# Fitting a minibinder to a strand of a bacterial ADP-ribosylglycohydrolase

A tyrosine sits at the centre of this binding site, on a β-strand that offers both backbone hydrogen bonds and nonpolar side chains to a partner. The target is a bacterial ADP-ribosylglycohydrolase, possibly just one domain of it, and the binder is a 92-residue miniprotein. All structures and effects described here come from computation, and none has been checked in the laboratory.

Target sequence: MPDHHILQNSQFCPVCSEEIAFQARYPRYVCMDCASIATDINGRKLLFYNVDASGGFLAFYADTNEIYDSHQCFINGLECRADEAKFGGIVIQVN

Starting binder: QRLLERIAREGDRLVYEASEDEARRLGRRFLRRAGRDPSNASADELKAAAAAEIARRISRELRGRIEPVGGQARLLPDGRVSYAIDYRLAPQ

This is the structural model for those sequences.
């Protein structure tokens, strides 16, 4: 039998199945550990930064600090999108 | 004033507040270190680069015990910029 949280306050990372906080707006968001290994299509590690509530999004290659002009990233072969979160910060979701 | 005295912990994030002038200086320094010309960087690029420079400095102050994974810059009502740095403990 499935066990249900009375408060419905959790969901699961779609990459690693780790239990994570419920965010109704982001049903497929990945946990922090999975986000930390996001890469471009060639496996180069990316870092993501959000710039204020007006929607500044920037990504960099971790090794060269070169700007990565795309929201697309990959985690364990799954295609994902990195984006600014509604209330600030970065959210990565599996497509 | 020492960098670590200016950092607050908020859960799994480190928070650092900077004046707009400090943020621009930090952003330009990061871009120059990366071999980029900061003279044409937008304000948003400078703010994002400043977040990366702050994260780098925190990692150095902590002797590499943390790994930055990204972050956020937010303009405060008084004109300062608040930086929240996401991080994880270094492997091992």
């Amino acid at each position: 039998m499935p066990d249900h949280h009375i408060l419905q306050n959790s969901q699961f990372c779609p990459v690693c199945s780790e239990e994570i906080a419920f965010q109704a707006r982001y049903p497929r968001y990945v946990c922090m550990d999975c986000a930390s290994i996001a890469t471009d299509i060639n496996g180069r590690k990316l870092l993501f930064y959000n710039v204020d509530a007006s929607g500044g999004f920037l990504a960099f290659y971790a090794d060269t600090n070169e700007i990565y002009d795309s929201h697309q990233c990959f985690i364990n072969g799954l295609e994902c999108r990195a984006d600014e979160a509604k209330f600030g910060g970065i959210v990565i979701q599996v497509n | 004033q020492r960098l670590l005295e200016r950092i607050a912990r908020e859960g799994d994030r480190l928070v650092y507040e900077a004046s707009e002038d400090e943020a621009r200086r930090l952003g330009r320094r990061f871009l120059r270190r990366a071999g980029r010309d900061p003279s044409n960087a937008s304000a948003d690029e400078l703010k994002a680069a400043a977040a990366a420079e702050i994260a780098r400095r925190i990692s150095r102050e902590l002797r590499g015990r943390i790994e930055p994974v990204g972050g956020q810059a937010r303009l405060l009502p008084d004109g300062r910029v608040s930086y929240a740095i996401d991080y994880r403990l270094a492997p091992q």

At the outset, binder strand 3 pairs with the target backbone at Phe48, Asn50 and Asp52, while binder helix 2 covers the target's Tyr49, Val51 and Leu58. Each mutant is compared with the reference, the best design so far.

## The paired strand and the helices beside it

F30M/A73Q is predicted to be deleterious. In the reference, Phe30 of binder helix 1 touches target Asn65, while Ala73 of strand 3 makes backbone hydrogen bonds to target Asn50 and Asp52 and rests against Val51. Glutamine may crowd this pairing, but the mutant has no reliable pose and the two swaps cannot be separated.

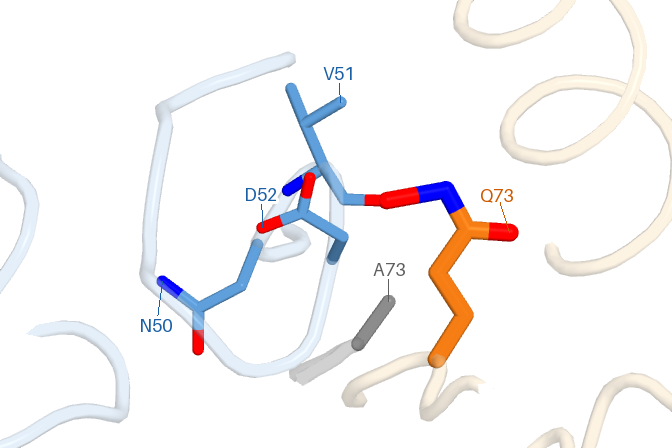
A73Q beside target Asn50, Val51 and Asp52, with the old side chain gray, the new one orange and the target blue. Throughout, dashed lines are the polar contacts of just the one model drawn; only those that persist from model to model count as bonds in the text.

G70P, in strand 3, scores below the reference. The glycine only grazes target Phe48 and Tyr49. Proline lacks a backbone NH and restricts the chain, so it may distort the strand, and no dependable complex emerges.

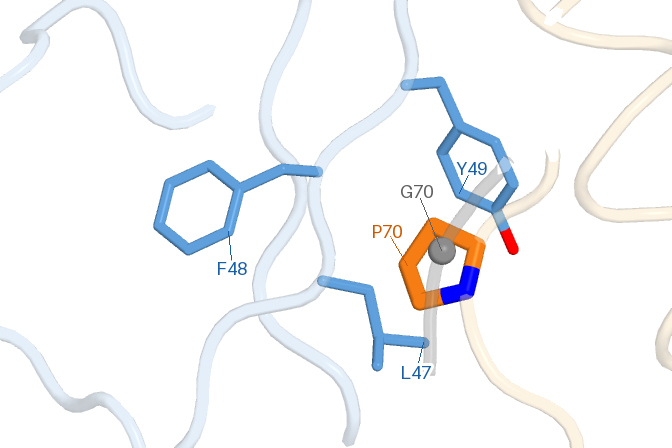
G70P laid onto the earlier pose, near target Leu47, Phe48 and Tyr49.

A48K is predicted to diminish binding. Ala48 of helix 2 lies against target Leu58, a nonpolar setting that probably suits a long, charged lysine poorly. The mutant's placement is uncertain.

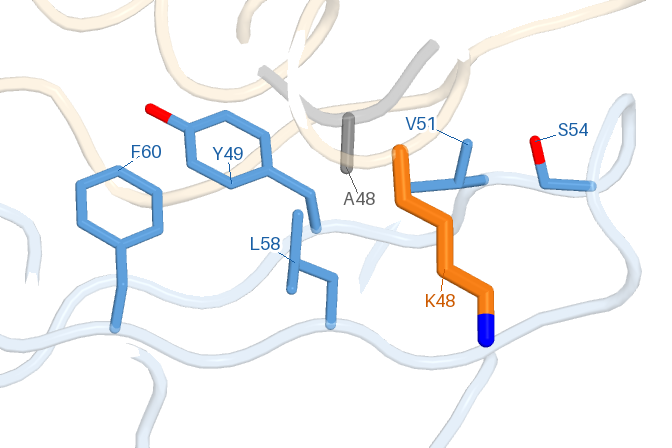
A48K among target Tyr49, Val51 and Leu58.

R74K is predicted to be neutral and is not kept. The lysine sits closer against target Asp52 than the arginine did, with the same charge. Elsewhere, binder Arg88 gains a salt bridge to target Asp33, and binder Glu45 leaves target Leu58.

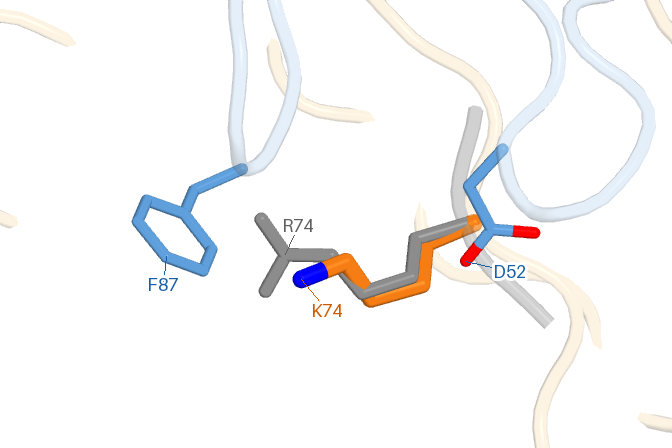
R74K near target Asp52 and Phe87.

R36H/G71K scores below the reference, with no trustworthy pose. Arg36, in a binder loop, only brushes target Ile67, whereas Gly71 of strand 3 hydrogen-bonds to the backbone of target Phe48 and Asn50. A lysine obstructing that close approach is the likelier cause.

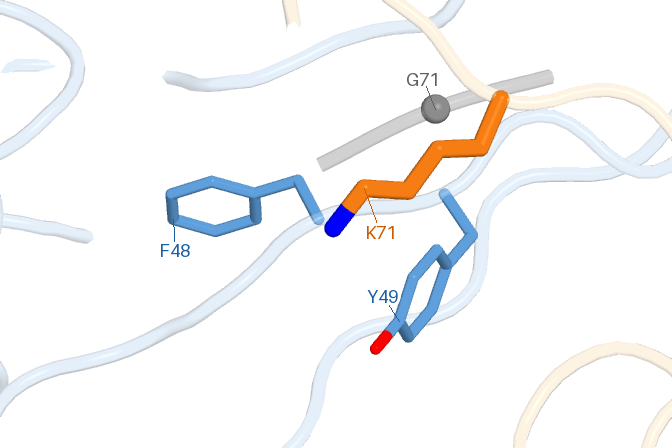
G71K beside target Phe48 and Tyr49.

A48V/G70R is predicted to be beneficial and becomes the reference. Where alanine met only target Leu58, valine also reaches Tyr49, Asn50, Val51 and Gly56, as though filling a shallow hollow. Binder Arg70 adds contact with target Ile90, and binder Arg88 engages target Met32 and Asp33, although a few peripheral contacts lapse. Either swap could supply the gain.

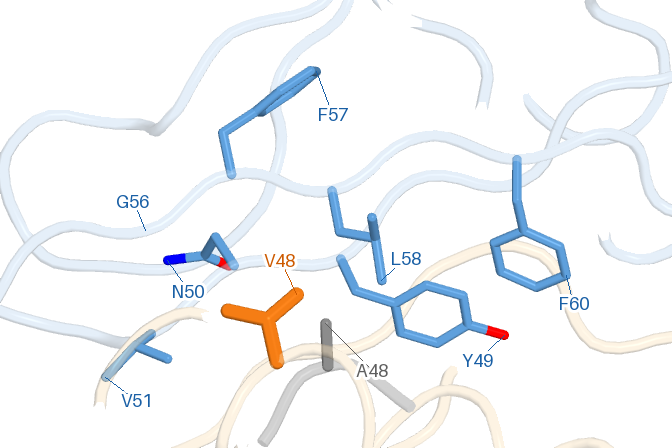
A48V surrounded by target Tyr49, Asn50, Val51, Gly56 and Leu58.

## Helix 2 and the flanks of the strand pair

A49L/D86N is predicted to weaken binding. Ala49 of helix 2 hardly reaches target Leu58, and Asp86 of strand 4 lies against target Met32. One swap adds bulk and the other removes a charge, but without a reliable pose the cause stays open.

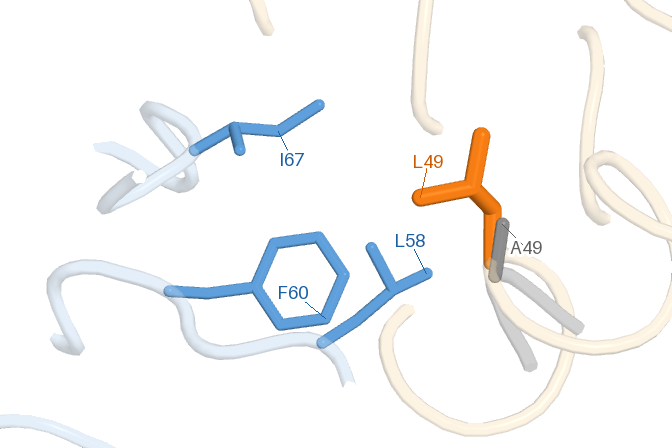
A49L near target Leu58, Phe60 and Ile67.

Q72A/A73N scores far below the reference and yields no credible complex. Alanine cannot make the side-chain hydrogen bonds that binder Gln72 forms with target Asp52 and the Gly89 backbone. Asparagine, meanwhile, puts a larger, polar group where binder Ala73 meets target Val51, which may upset the strand pairing.

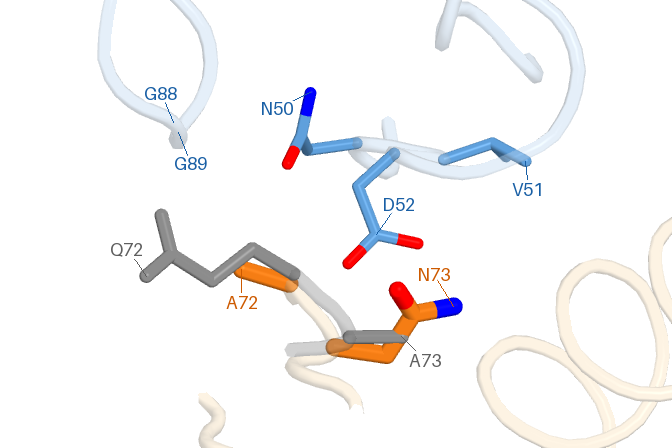
Q72A/A73N beside target Asn50, Val51, Asp52 and Gly89.

A52L/E67P is predicted to be strongly deleterious, and its pose is unresolved. Binder Ala52 fits against target Tyr49 and Phe60, where leucine may be too large. Proline in strand 3 also removes the charge behind binder Glu67's salt bridge to target Lys45.

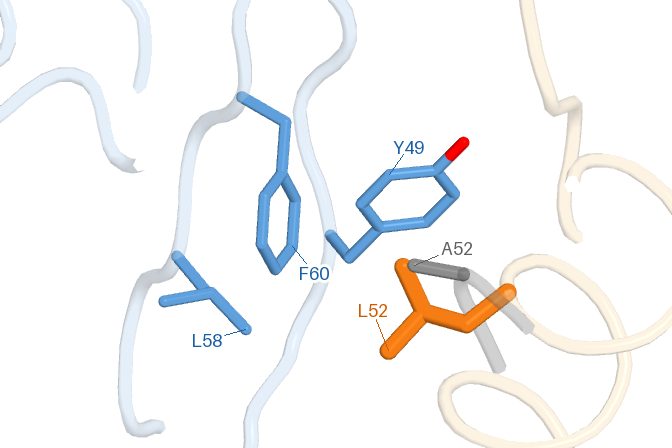
A52L facing target Tyr49, Leu58 and Phe60.

D44N/Q72S is predicted to boost binding greatly, making it the new reference. In helix 2, Asp44 merely touched target Ser54, while Asn44 hydrogen-bonds to the backbone of Ser54 and Gly55. Unlike a carboxylate, its amide can donate to backbone carbonyls. Binder Ser72 gives up the glutamine's hydrogen bonds, so these appear dispensable here. The contacts point to Asn44, though neither swap is tested alone.

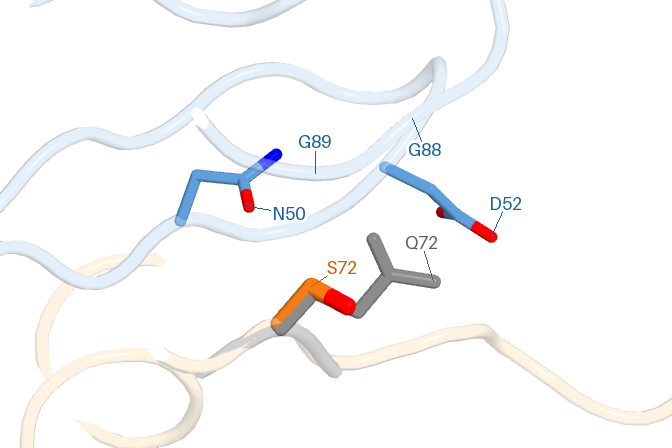
Q72S near target Asn50, Asp52, Gly88 and Gly89.

A52R scores far below the reference, with no convincing pose. This time the helix 2 alanine is changed alone. Together with the leucine mutant, the result suggests that target Tyr49 and Phe60 leave room for only a small side chain.

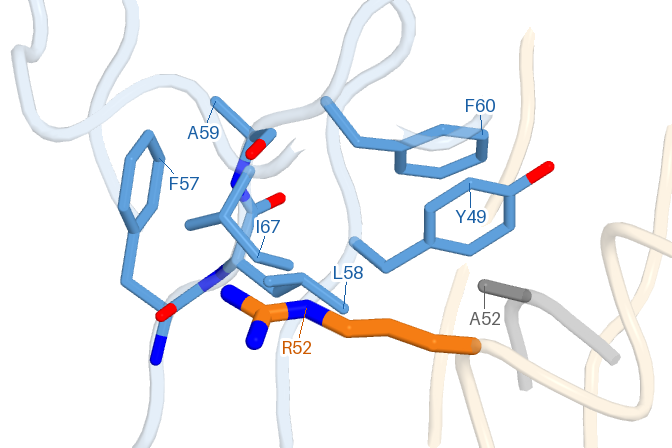
A52R laid onto the earlier pose, against target Tyr49, Leu58 and Phe60.

P68M/G71A is predicted to diminish binding sharply and cannot be placed reliably. Binder Pro68 only skims target Lys45, Leu47 and Tyr49, though it may help shape strand 3. Even a methyl group at binder position 71 could hold the paired backbones apart, but the two effects are entangled.

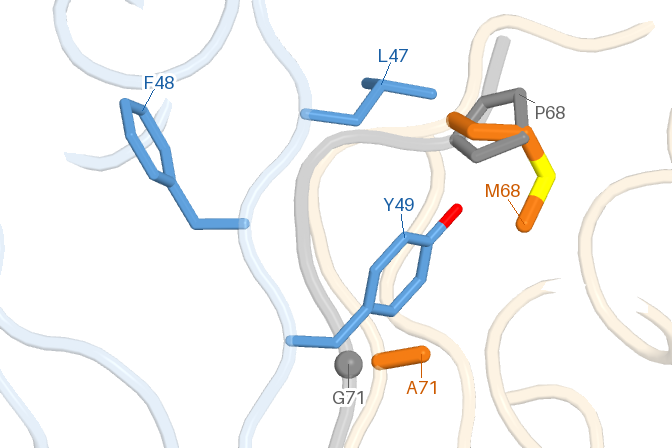
P68M/G71A along target Leu47, Phe48 and Tyr49.

## Helix 1 and the centre of the site

F30M alone is predicted to be highly beneficial and is carried forward. In the reference, binder Phe30 touches target Leu58, Phe60 and Asn65, and methionine keeps the last two. Binder Arg33 now reaches target Asn65, and binder Val48 reaches target Phe57, so the flexible side chain may let both helices settle. This casts suspicion on A73Q in the first mutant, although the background has since changed.

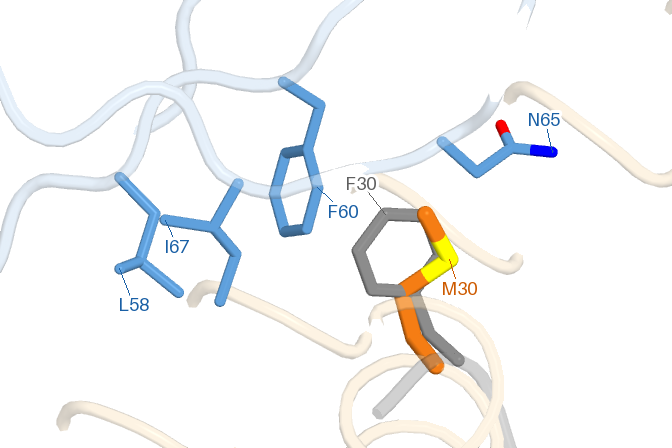
F30M near target Leu58, Phe60, Asn65 and Ile67.

G71T scores far below the reference. Threonine touches target Tyr49, but the backbone hydrogen bonds to target Phe48 and Asn50 disappear. Binder Val48, Ala55 and Asp86 also lose contacts, which a new bond from binder Arg88 to target Ser36 does not offset. This single swap is the clearest sign that the pairing needs glycine.

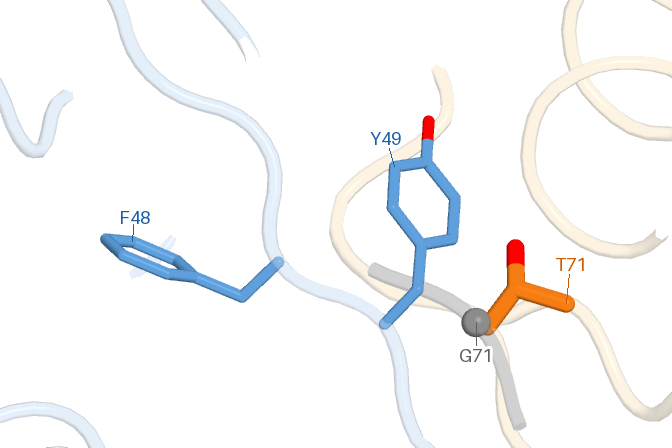
G71T beside target Phe48 and Tyr49.

V48F/R70N is predicted to be severely deleterious, leaving no dependable pose. Phenylalanine probably overfills the hollow that binder Val48 occupies between target Tyr49, Val51 and Leu58. The shorter asparagine may also forfeit binder Arg70's contacts with target Met32 and Ile90.

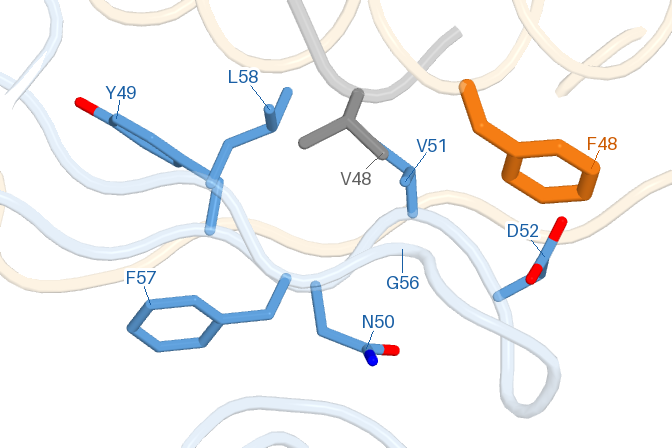
V48F among target Tyr49, Val51, Gly56 and Leu58.

E45D/V48G is predicted to reduce binding substantially. Binder residue 45 only grazes target Leu58 in either form. Gly48, however, loses the valine's broad packing and may also loosen helix 2, making it the likely cause. A new backbone hydrogen bond from binder Leu75 to target Asp52 does not compensate.

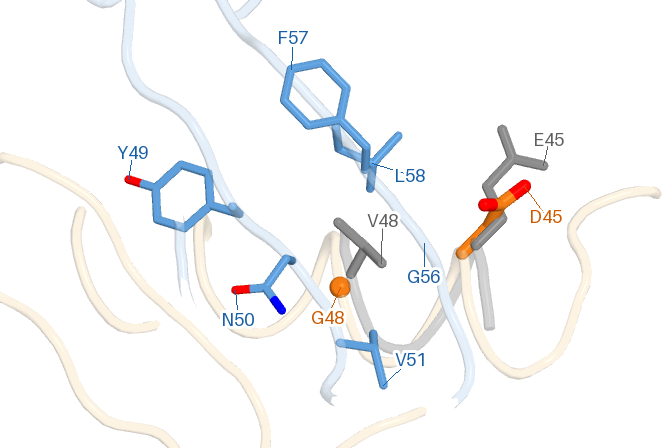
E45D/V48G near target Tyr49, Val51, Phe57 and Leu58.

## The target helix and the far end of the strand pair

D86L, in strand 4, scores far below the reference. Although leucine seems a natural partner for target Met32, it makes less contact than the aspartate did. Binder Arg88 shifts from Met32 toward target Ser36, and binder Val69 loses target Ala35. The aspartate may help position its neighbours, though these small changes do not fully explain the drop.

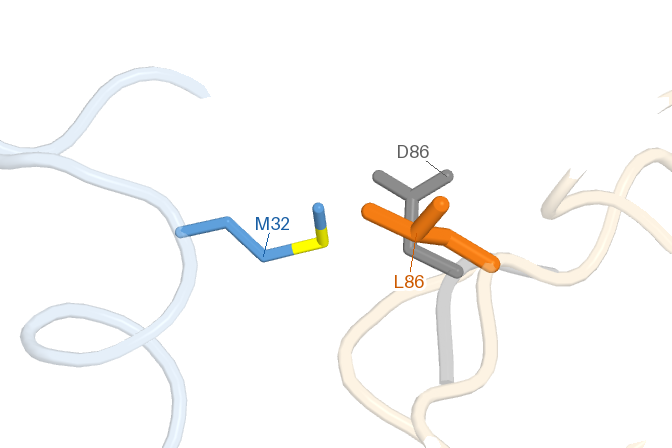
D86L beside target Met32.

R36Q/A73F is predicted to be strongly deleterious, with no reliable complex. Binder Arg36 rests on target Ile67 in the reference, so its replacement may cost something. The bulky ring is more suspect, since every mutant that enlarges binder Ala73 fares worse, though always alongside another swap.

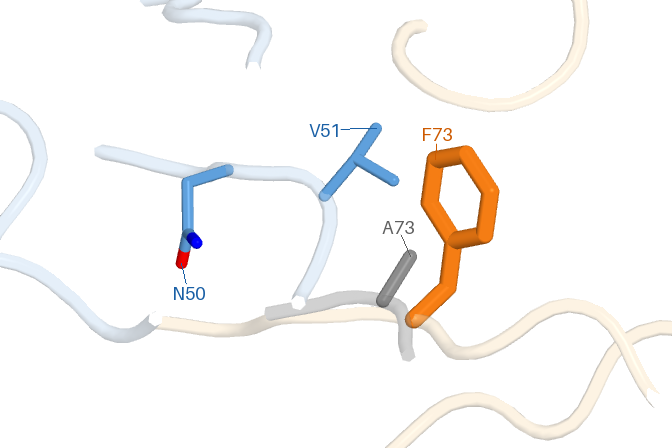
A73F beside target Asn50 and Val51.

## What this target wants from a binder

The best design combines F30M/D44N/A48V/G70R/Q72S and scores far above the starting binder, with a confidently predicted interface.

Final binder: QRLLERIAREGDRLVYEASEDEARRLGRRMLRRAGRDPSNASANELKVAAAAEIARRISRELRGRIEPVRGSARLLPDGRVSYAIDYRLAPQ

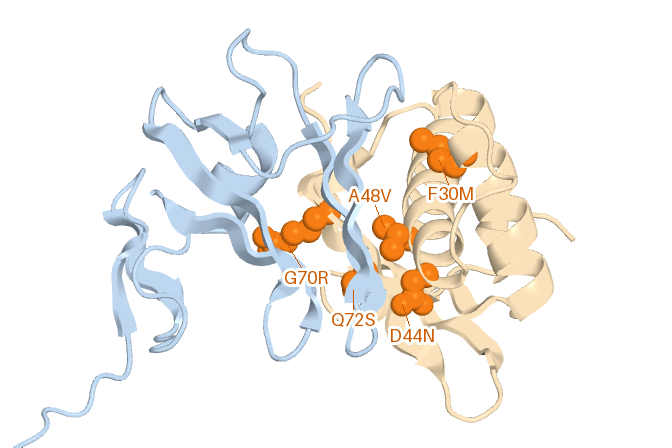
The final complex, with the target pale blue, the binder pale orange and the side chains that differ from the start as orange spheres.

The predictions favor a closely paired strand, with binder Gly71 and Ala73 bonding to the target backbone at Phe48, Asn50 and Asp52. On helix 2, they favor a mid-sized nonpolar valine at position 48, a small alanine at 52 against target Tyr49 and Phe60, and an amide at 44 for the backbone of target Ser54 and Gly55. Methionine is preferred to phenylalanine at binder position 30.

Around this core, the favored design keeps binder Arg70 on target Met32 and Ile90, binder Asp86 on Met32, and salt bridges from binder Glu67 and Arg88 to target Lys45 and Asp33. Binder position 72 can be small.

The predictions argue against any side chain at binder position 71, added bulk at 52 or 73, new prolines in strand 3, and leucine at 86. At position 48, lysine is disfavored, and probably glycine and phenylalanine too.